Designing a minibinder against a restriction endonuclease R subunit

The target is restriction endonuclease subunit R from a Bacteroidota bacterium, possibly just one domain of it. The binding site is a patch of strands bordered by loops.

Target sequence: MQLHFSNYSIRTRSGEKEEVWDIIRRRWVALTPEEWVRQHLLHYFVHDLHFPAGRVAVEKQVVVNGLKKRTDILLFDQEARPLLLVECKSPDVPLTDQTFRQAAIYNLEWKVPFMMISNGHSHYCAAIDHEAQSFTMLEGLPELA

Starting binder, 84 residues: EISFFEAFDDDLVLDIKLYEEMRKYIKLIFKLGESMSPEERIEAQLKVLKEFEKEQKEKGKEPNKAVEKMIKNLEKYLKELKSQ

Predicted starting complex, target first:
């Protein structure tokens, strides 16, 4: 699928290391290629799609059946249910259907209805049917707000 | 608007089962008005979390360390805002 990033006013600073401002966590974080992708997606959701920042979780550790894993971006609906799980990759990481399938398997306990993976220039999104344990690739993002 | 999840420290672990017990309270936080000041929003979030703790205590459950940490983080943010 295609995403059109606007020219966002993403804040950066130079010091002992390069940092970028995270608009959700409201702090400076290390600027890596993956973090740059994450910040572009956060600006896309909040500023282009007008998704409420209050319903966004960024890089939180989650326990599922005793297993810890870190989410990249997780959007929640107005009922406080998980809505969209997003995995961010460095632009140098090729995306495949297999990469997407692996991410979907890890998140079954949350029962997230939509999943997305992005490396900043390639993007995949699918609707997940948890009862059928299947997914359908989408041509765009679903209605989120 | 400050994300509710900002009260979760990066080192705090979000337990899916705890989240489901908290979900009705988190919905109240999601409904807080955009016209609230940052201080008013944090105070309302604290009130909601403390009501969750009261409900858990009435059910005979021990205090949850992740929830206690969330409250302490929000209290810290509130103190910092008031000192400006």
């Amino acid at each position: 699928m295609q995403l059109h990033f606007s020219n966002y006013s993403i804040r950066t600073r130079s010091g002992e290391k390069e940092e970028v401002w995270d608009i959700i966590r409201r702090r400076w974080v290390a600027l890596t290629p993956e973090e740059w992708v994450r910040q572009h997606l956060l600006h896309y959701f909040v500023h282009d799609l007008h998704f409420p920042a209050g319903r966004v979780a960024v890089e939180k550790q989650v326990v599922v059946n005793g297993l810890k894993k870190r989410t990249d971006i997780l959007l929640f609906d107005q009922e406080a249910r998980p809505l969209l799980l997003v995995e961010c990759k460095s632009p140098d990481v090729p995306l495949t259907d297999q990469t997407f399938r692996q991410a979907a398997i890890y998140n079954l306990e949350w029962k997230v209805p939509f999943m997305m993976i992005s490396n900043g220039h390639s993007h995949y999104c699918a609707a997940i049917d948890h009862e059928a344990q299947s997914f359908t690739m989408l041509e765009g993002l679903p209605e989120l707000a | 608007e400050i994300s509710f999840f900002e009260a979760f420290d990066d080192d705090l672990v979000l337990d899916i089962k705890l989240y489901e017990e908290m979900r009705k309270y988190i919905k109240l936080i999601f409904k807080l008005g955009e016209s609230m000041s940052p201080e008013e929003r944090i105070e309302a979030q604290l009130k909601v979390l403390k009501e969750f703790e009261k409900e858990q205590k009435e059910k005979g459950k021990e205090p949850n360390k992740a929830v206690e940490k969330m409250i302490k983080n929000l209290e810290k943010y509130l103190k910092e805002l008031k000192s400006q």

On the target, the strand residues of the site are R26, V56 to V58, K60 to V64 and F76, and the loops lie around R25, G54, N65 and D77 to R81. All structures and outcomes here are computational predictions, and none has been measured by experiment. Each step makes substitutions in the baseline, the best design so far, which stays in place unless a variant beats it.

1. Problem: What happens when the binder takes I2V, F4L and L14A?

Solution: The modelled interface deteriorates sharply, and the binder can no longer be placed reliably. I2 and F4 only graze target R26 and G54 in the baseline, while loop residue L14 forms backbone hydrogen bonds with target Q61 and V63 and rests against V62 and W110. All three side chains shrink, but the contacts do not reveal which substitution is responsible.

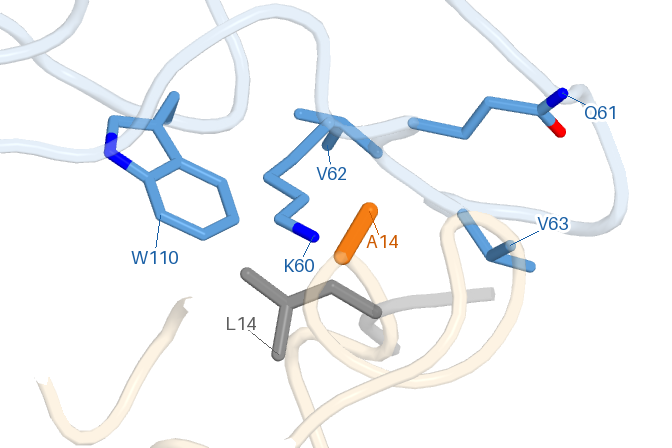
L14A is shown with target Q61, V62, V63 and W110, with the old side chain gray, the new one orange and target residues blue, as in all the close-ups. The close-ups each come from a single predicted structure, whose polar contacts are dashed; the text counts only contacts that most of the models share.

2. Problem: How does the binder fare with F5L and F30Y?

Solution: The pair is expected to hurt badly, leaving no dependable binding arrangement. F5, in the first helix, lies against target V56, A57 and F76, and F30, in the second, meets target R55, F76 and A80. Leucine gives up a flat ring, while tyrosine adds a hydroxyl that needs room and a partner. Either could disturb the fit around target F76.

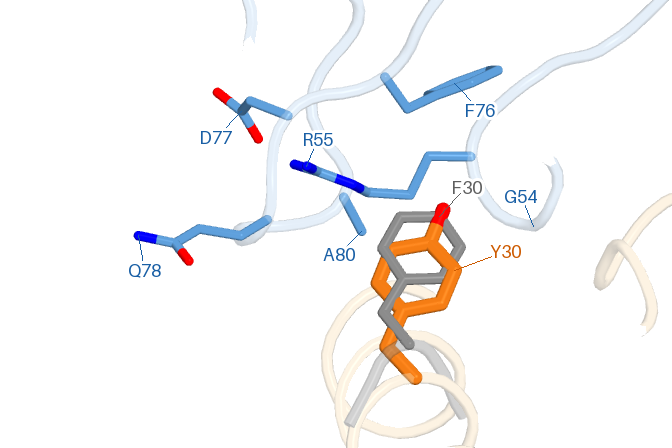
F30Y is shown near target R55, F76 and A80.

3. Problem: What does F5L do alongside L14I?

Solution: The modelled interaction gets weaker. L5 still reaches target V56, A57 and F76. I14 keeps the backbone bonds but trades contact with target W110 for K60. Binder E6 gains target I24, while E1 and S3 lose their hydrogen bonds to target G54 and V56. The smaller side chain at position 5 may seat the N-terminus less well, though L14I could also contribute.

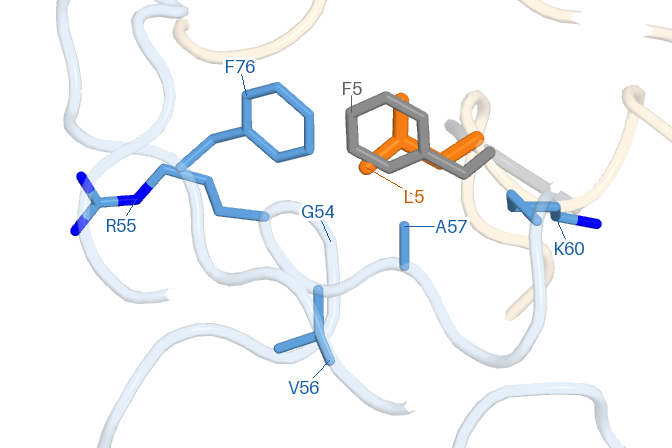
F5L is shown among target V56, A57 and F76.

4. Problem: What follows from I16V with F30L?

Solution: A much weaker interaction is predicted, with no trustworthy placement of the binder. I16, in the second helix, touches target V64, E109 and W110, while F30 lies beside target F76 farther along. Both replacements are smaller, and leucine may be a poor stand-in for the broad ring of F30.

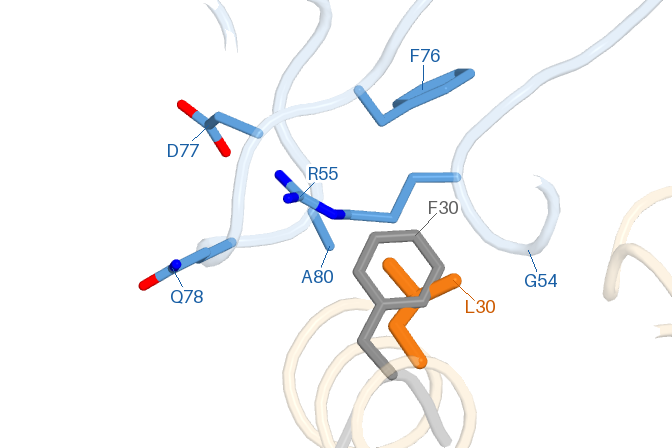
F30L is shown near target R55, F76 and A80.

5. Problem: What is the effect of L14P and I16L?

Solution: The modelled interface deteriorates markedly. P14 loses the backbone bonds to target Q61 and V63, and binder V13 loses touch with target V63 and K68. L16 gains a backbone bond to target V63 and D15 gains contact there, without making up the difference. Proline has no amide hydrogen to donate and restricts the backbone, so it probably suits a loop pairing with a strand poorly.

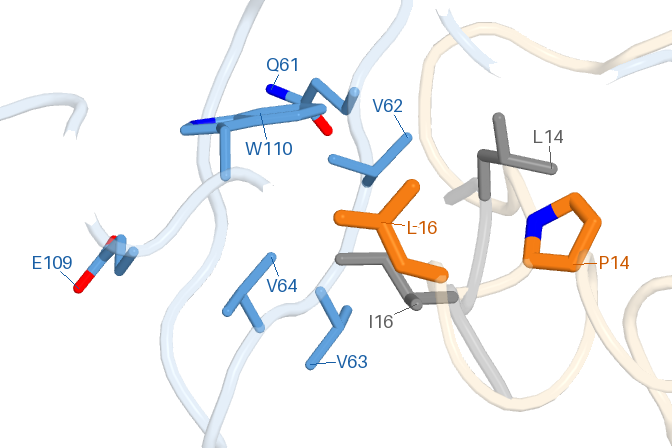
I16L and L14P are shown beside target Q61 to V64 and W110.

6. Problem: How do V13Y, R23Y and K27H affect the complex?

Solution: Together they are expected to hurt severely, and the binder's position becomes uncertain. In the baseline, V13 lies along target Q61 to V63. In the second helix, R23 hydrogen-bonds to the backbone of target E79, and K27 forms a salt bridge with its side chain. Swapping both long, positive residues for rings may undermine the hold on this loop, though Y13 could also be at fault.

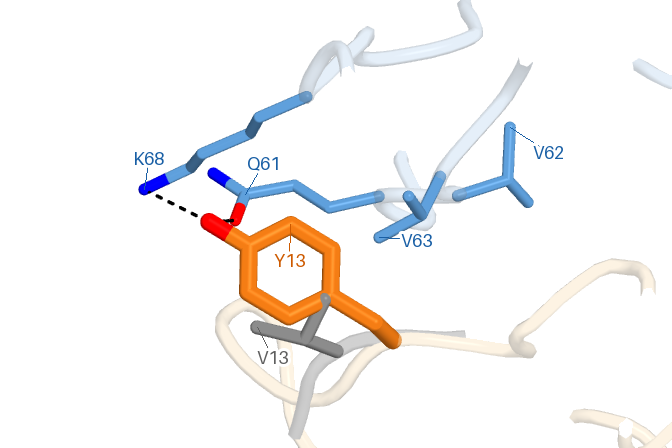
V13Y is shown with target Q61, V62, V63 and K68.

7. Problem: What comes of E1K, F4Y and D15T?

Solution: The modelled interaction gets far weaker, and no reliable complex emerges. E1 originally hydrogen-bonds to the backbone of target G54, whereas F4 and D15 merely brush target G54 and V63. The binder becomes more positive near a site rich in arginine and lysine, which may be unfavorable, but the contacts do not settle the cause.

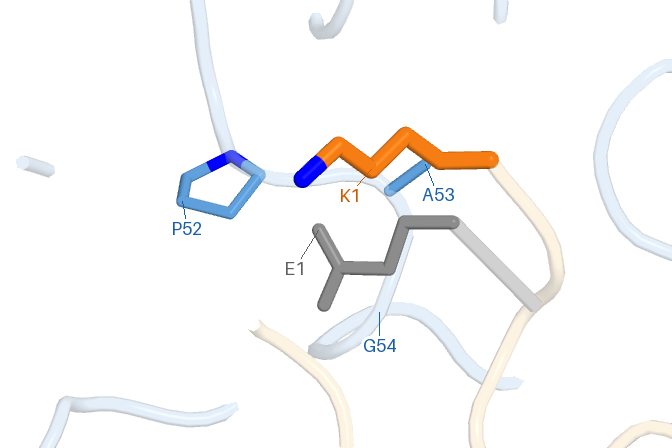
E1K is shown next to target P52, A53 and G54.

8. Problem: What do E1L and V13H do?

Solution: The modelled interaction stays about the same. L1 gives up target G54, and binder S3 loses its bond to target V56. H13 hydrogen-bonds to target Q61 while remaining against V63 and K68. Gains and losses may cancel, or both positions may simply be tolerant. The baseline is kept.

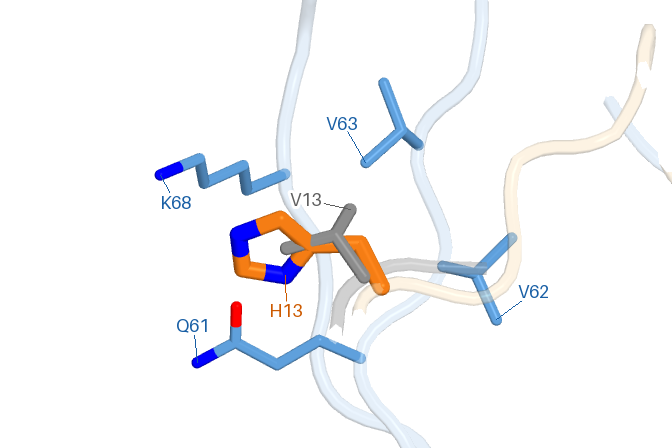
V13H is shown with target Q61, V62, V63 and K68.

9. Problem: How does the binder respond to I16V, R23L and F30A?

Solution: The modelled interface deteriorates greatly, and the binder finds no convincing position. All three lie on the second helix. Leucine cannot make the side-chain hydrogen bonds of arginine, alanine removes the ring beside target F76, and valine shortens the side chain near target V64 without offering a polar group in return. The helix probably loses support at several points.

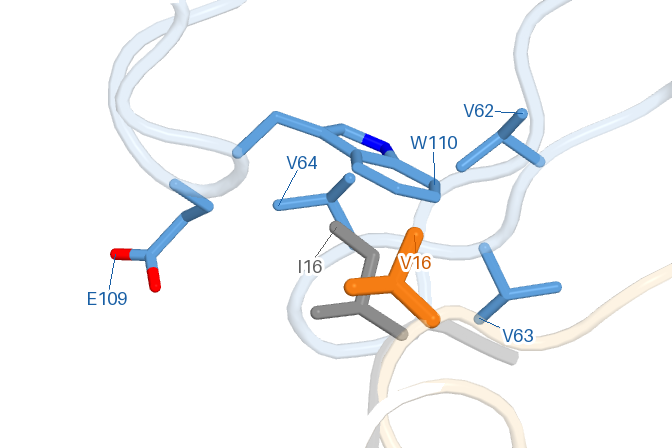
I16V is shown near target V64, E109 and W110, with the variant laid onto the earlier design's pose.

10. Problem: What happens with E1L and F5R?

Solution: This combination is expected to hurt a great deal, and the placement is again unreliable. E1L is tolerated in step 8, so suspicion falls on F5R. It puts a charge where a ring meets the nonpolar target residues V56, A57 and F76, with positive target residues close by.

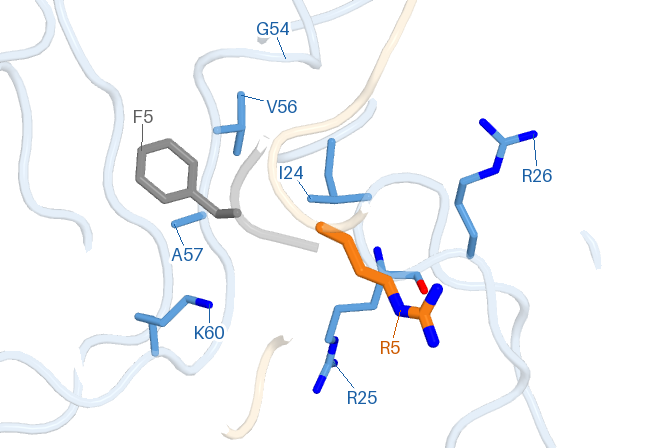
F5R is shown among target R25, R26, V56, A57 and K60.

11. Problem: What is the result of I16E and K27A?

Solution: The modelled interface improves, and both substitutions enter the baseline. E16 gives up the contacts with target V64, E109 and W110, but gains a backbone bond with target V63 and a hydrogen bond to the backbone of N65. A27 still touches target E79, and binder K31, a helical turn away, takes over the salt bridge and meets target Q78. Binder F4 also gains a backbone bond with target G54. These new polar contacts plausibly outweigh the losses, though neither substitution is tested alone.

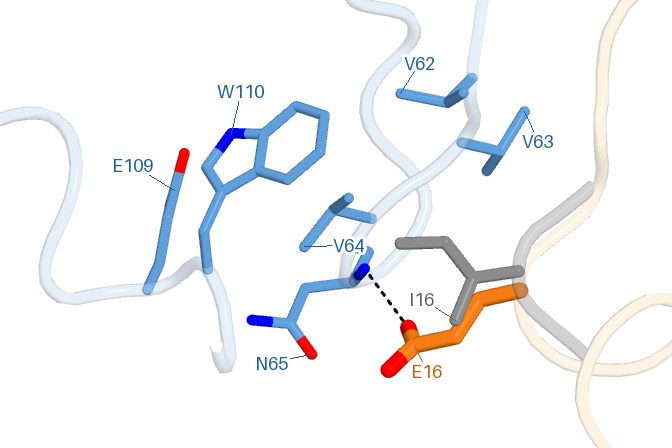
I16E is shown with target V63, V64, N65 and W110.

12. Problem: What do V13P, E16D and Y19Q do to this baseline?

Solution: The modelled interaction gets much weaker. Neither P13 nor D16 holds a lasting contact, and binder F4 loses its bond to target G54. Y19, in the second helix, lies against target F76 and A80 and hydrogen-bonds to the A80 backbone, whereas Q19 only skims target V63. Losing that ring and stiffening the loop with proline could both contribute.

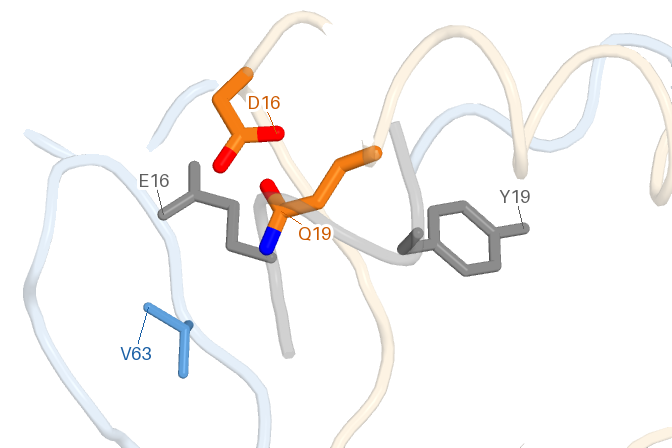
E16D and Y19Q are shown with target V63, with the old binder laid onto the new pose.

13. Problem: How do F8L, D9S and R23E turn out?

Solution: They are expected to hurt substantially. L8 gains a backbone hydrogen bond to target K60, and S9 remains marginal. E23 loses the bond to target E79 and scarcely reaches A80 or R81, while binder F4 and F5 lose contacts with target G54 and R55. Reversing the charge might seem attractive beside target R81, but glutamate cannot donate a hydrogen bond to a backbone carbonyl and may be repelled by E79.

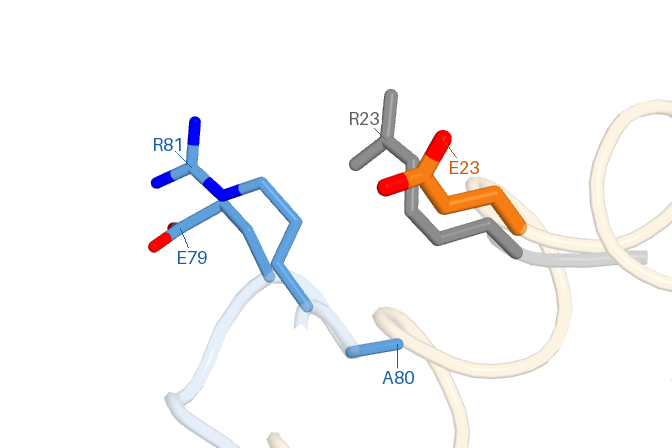
R23E is shown against target E79, A80 and R81.

14. Problem: What about E16D with R23S?

Solution: The modelled interface deteriorates steeply. D16 preserves the hydrogen bonds to target V63 and N65, and binder D15 gains contact with V63. S23, however, loses the bond to target E79 and most of the contact with that loop. Losing the arginine is the likelier cause, in keeping with the other replacements of R23.

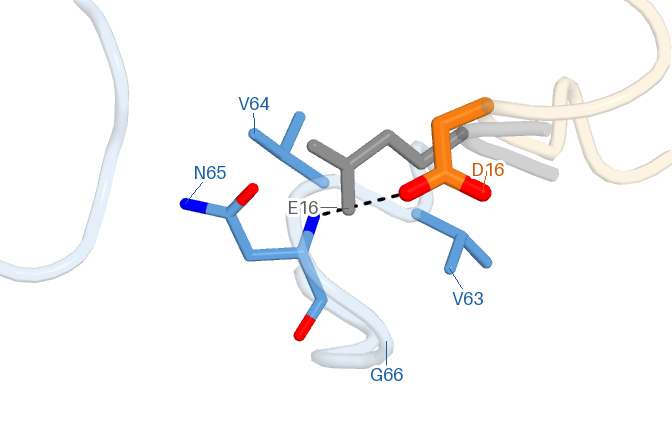
E16D is shown beside target V63, V64, N65 and G66.

15. Problem: What follows from F5Y, L14S and A66I?

Solution: The modelled interaction gets stronger, and all three are carried forward. Y5 keeps a ring against target R55, A57 and F76, loses V56, and gains a backbone hydrogen bond to K60. S14 largely leaves the strand, but binder V13 now touches target V62 and pairs with the V63 backbone, a bond that E16 gives up. Binder F30 and K31 lose target F76 and Q78, respectively. Position 66, in the fourth helix, has no lasting target contact before or after. The loop appears to find another way to pair with the strand, although no single substitution can be credited.

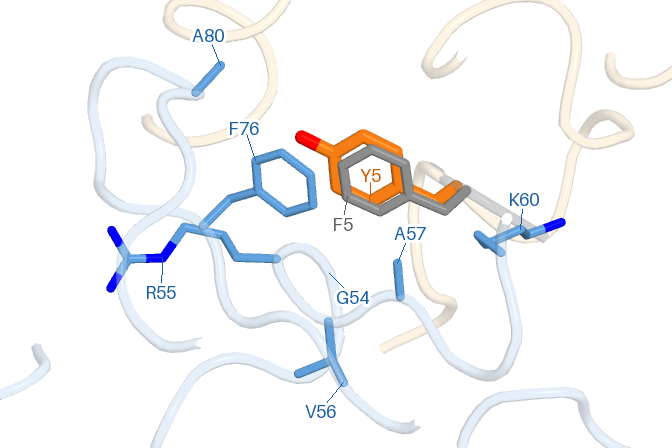
F5Y is shown among target R55, V56, A57, K60 and F76.

16. Problem: What is the effect of I2R and F8V?

Solution: The pair is expected to help, and both join the baseline. R2 touches target R26 just as I2 does, despite the like charges. V8 loses the backbone bond to target K60, while binder Y5 now rests against that lysine. A smaller neighbor may let Y5 settle, but the contacts do not clearly explain the gain.

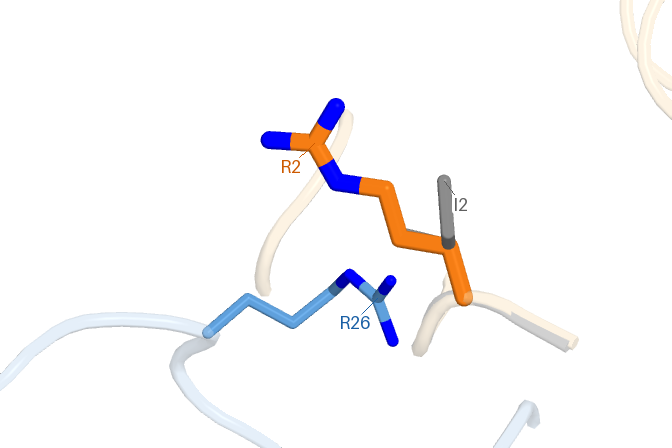
I2R is shown next to target R26.

17. Problem: How does the design fare with E6V and F30W?

Solution: A far weaker interaction is predicted. E6, in the first helix, touches target I24 and R25 and forms a salt bridge with K60, all of which V6 loses. W30 keeps target R55 and A80 and trades Q78 for F76. Binder Y5 and V8 gain contacts with target G54 and K60, but E1 and S3 lose their hydrogen bonds. The missing charge pair and the bulkier ring are both plausible causes.

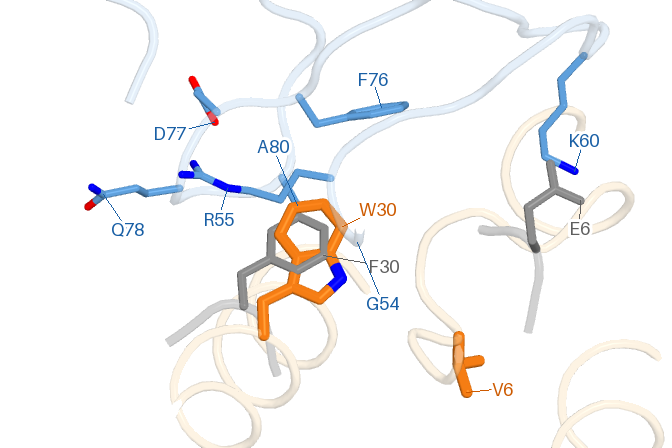
F30W and E6V are shown with target R55, K60, F76 and A80.

18. Problem: What do R2S and D10Y bring?

Solution: The modelled interface deteriorates considerably, and the binder shifts on the target. S2 loses target R26. In the loop, Y10 lies against target A57 and K60, replacing the salt bridge that D10 makes with K60 in this baseline. Binder F30 regains target F76, but E1 and S3 lose their bonds to target G54 and V56. As in step 17, extra ring contact seems not to repay the loss of an acidic partner for K60.

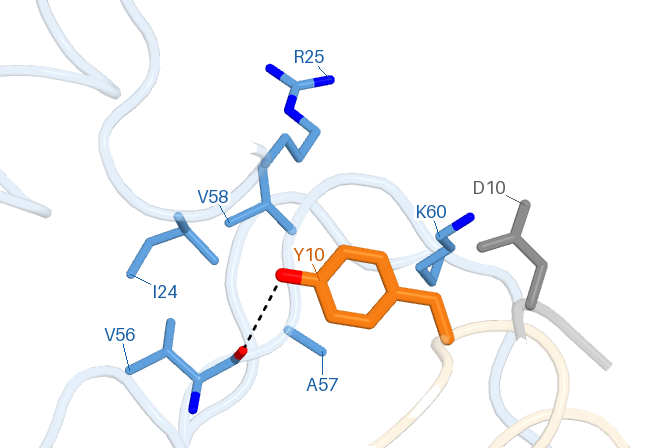
D10Y is shown near target V56, A57, V58 and K60.

The best design is the baseline from step 16, which carries I2R, F5Y, F8V, L14S, I16E, K27A and A66I. Its modelled interface is confidently placed, and its predicted interaction is far stronger than the starting design's.

Final sequence: ERSFYEAVDDDLVSDEKLYEEMRKYIALIFKLGESMSPEERIEAQLKVLKEFEKEQKEKGKEPNKIVEKMIKNLEKYLKELKSQ

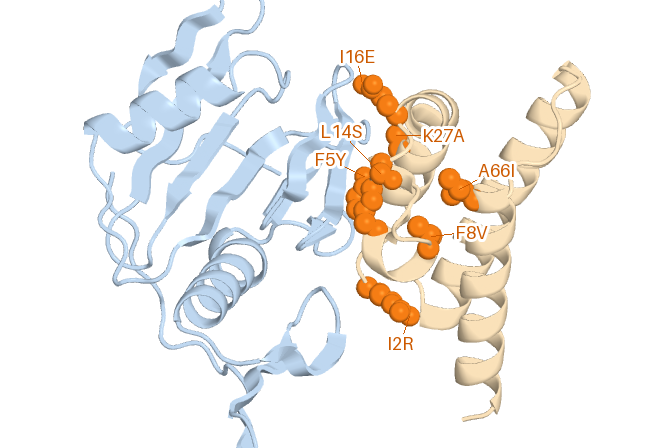
The final complex is shown with the target pale blue, the binder pale orange and the side chains that differ from the start as orange spheres.

Because substitutions always come in groups, the preferences of this target are inferences. The predictions favor aromatic side chains around target A57, F76 and A80: tyrosine or phenylalanine at binder position 5, tyrosine at 19 and phenylalanine at 30. They favor arginine at 23, long enough to hydrogen-bond to the backbone of target E79, and a lysine that can pair with the E79 side chain, supplied by position 31 when 27 is alanine.

On the other side of the site, the predictions favor acidic residues at binder positions 6 and 10 beside target K60, a loop around 13 and 14 free to pair with the strand at target V63, and glutamate at 16 to reach the backbone of target N65 and G66. Backbone bonds from the binder's first residues to target G54 and V56 add support, though position 1 shows some tolerance. The changes to avoid, going by the models, are proline at 13 or 14, leucine or arginine at 5, removal of the acids near target K60, and replacement of Y19, R23 or F30.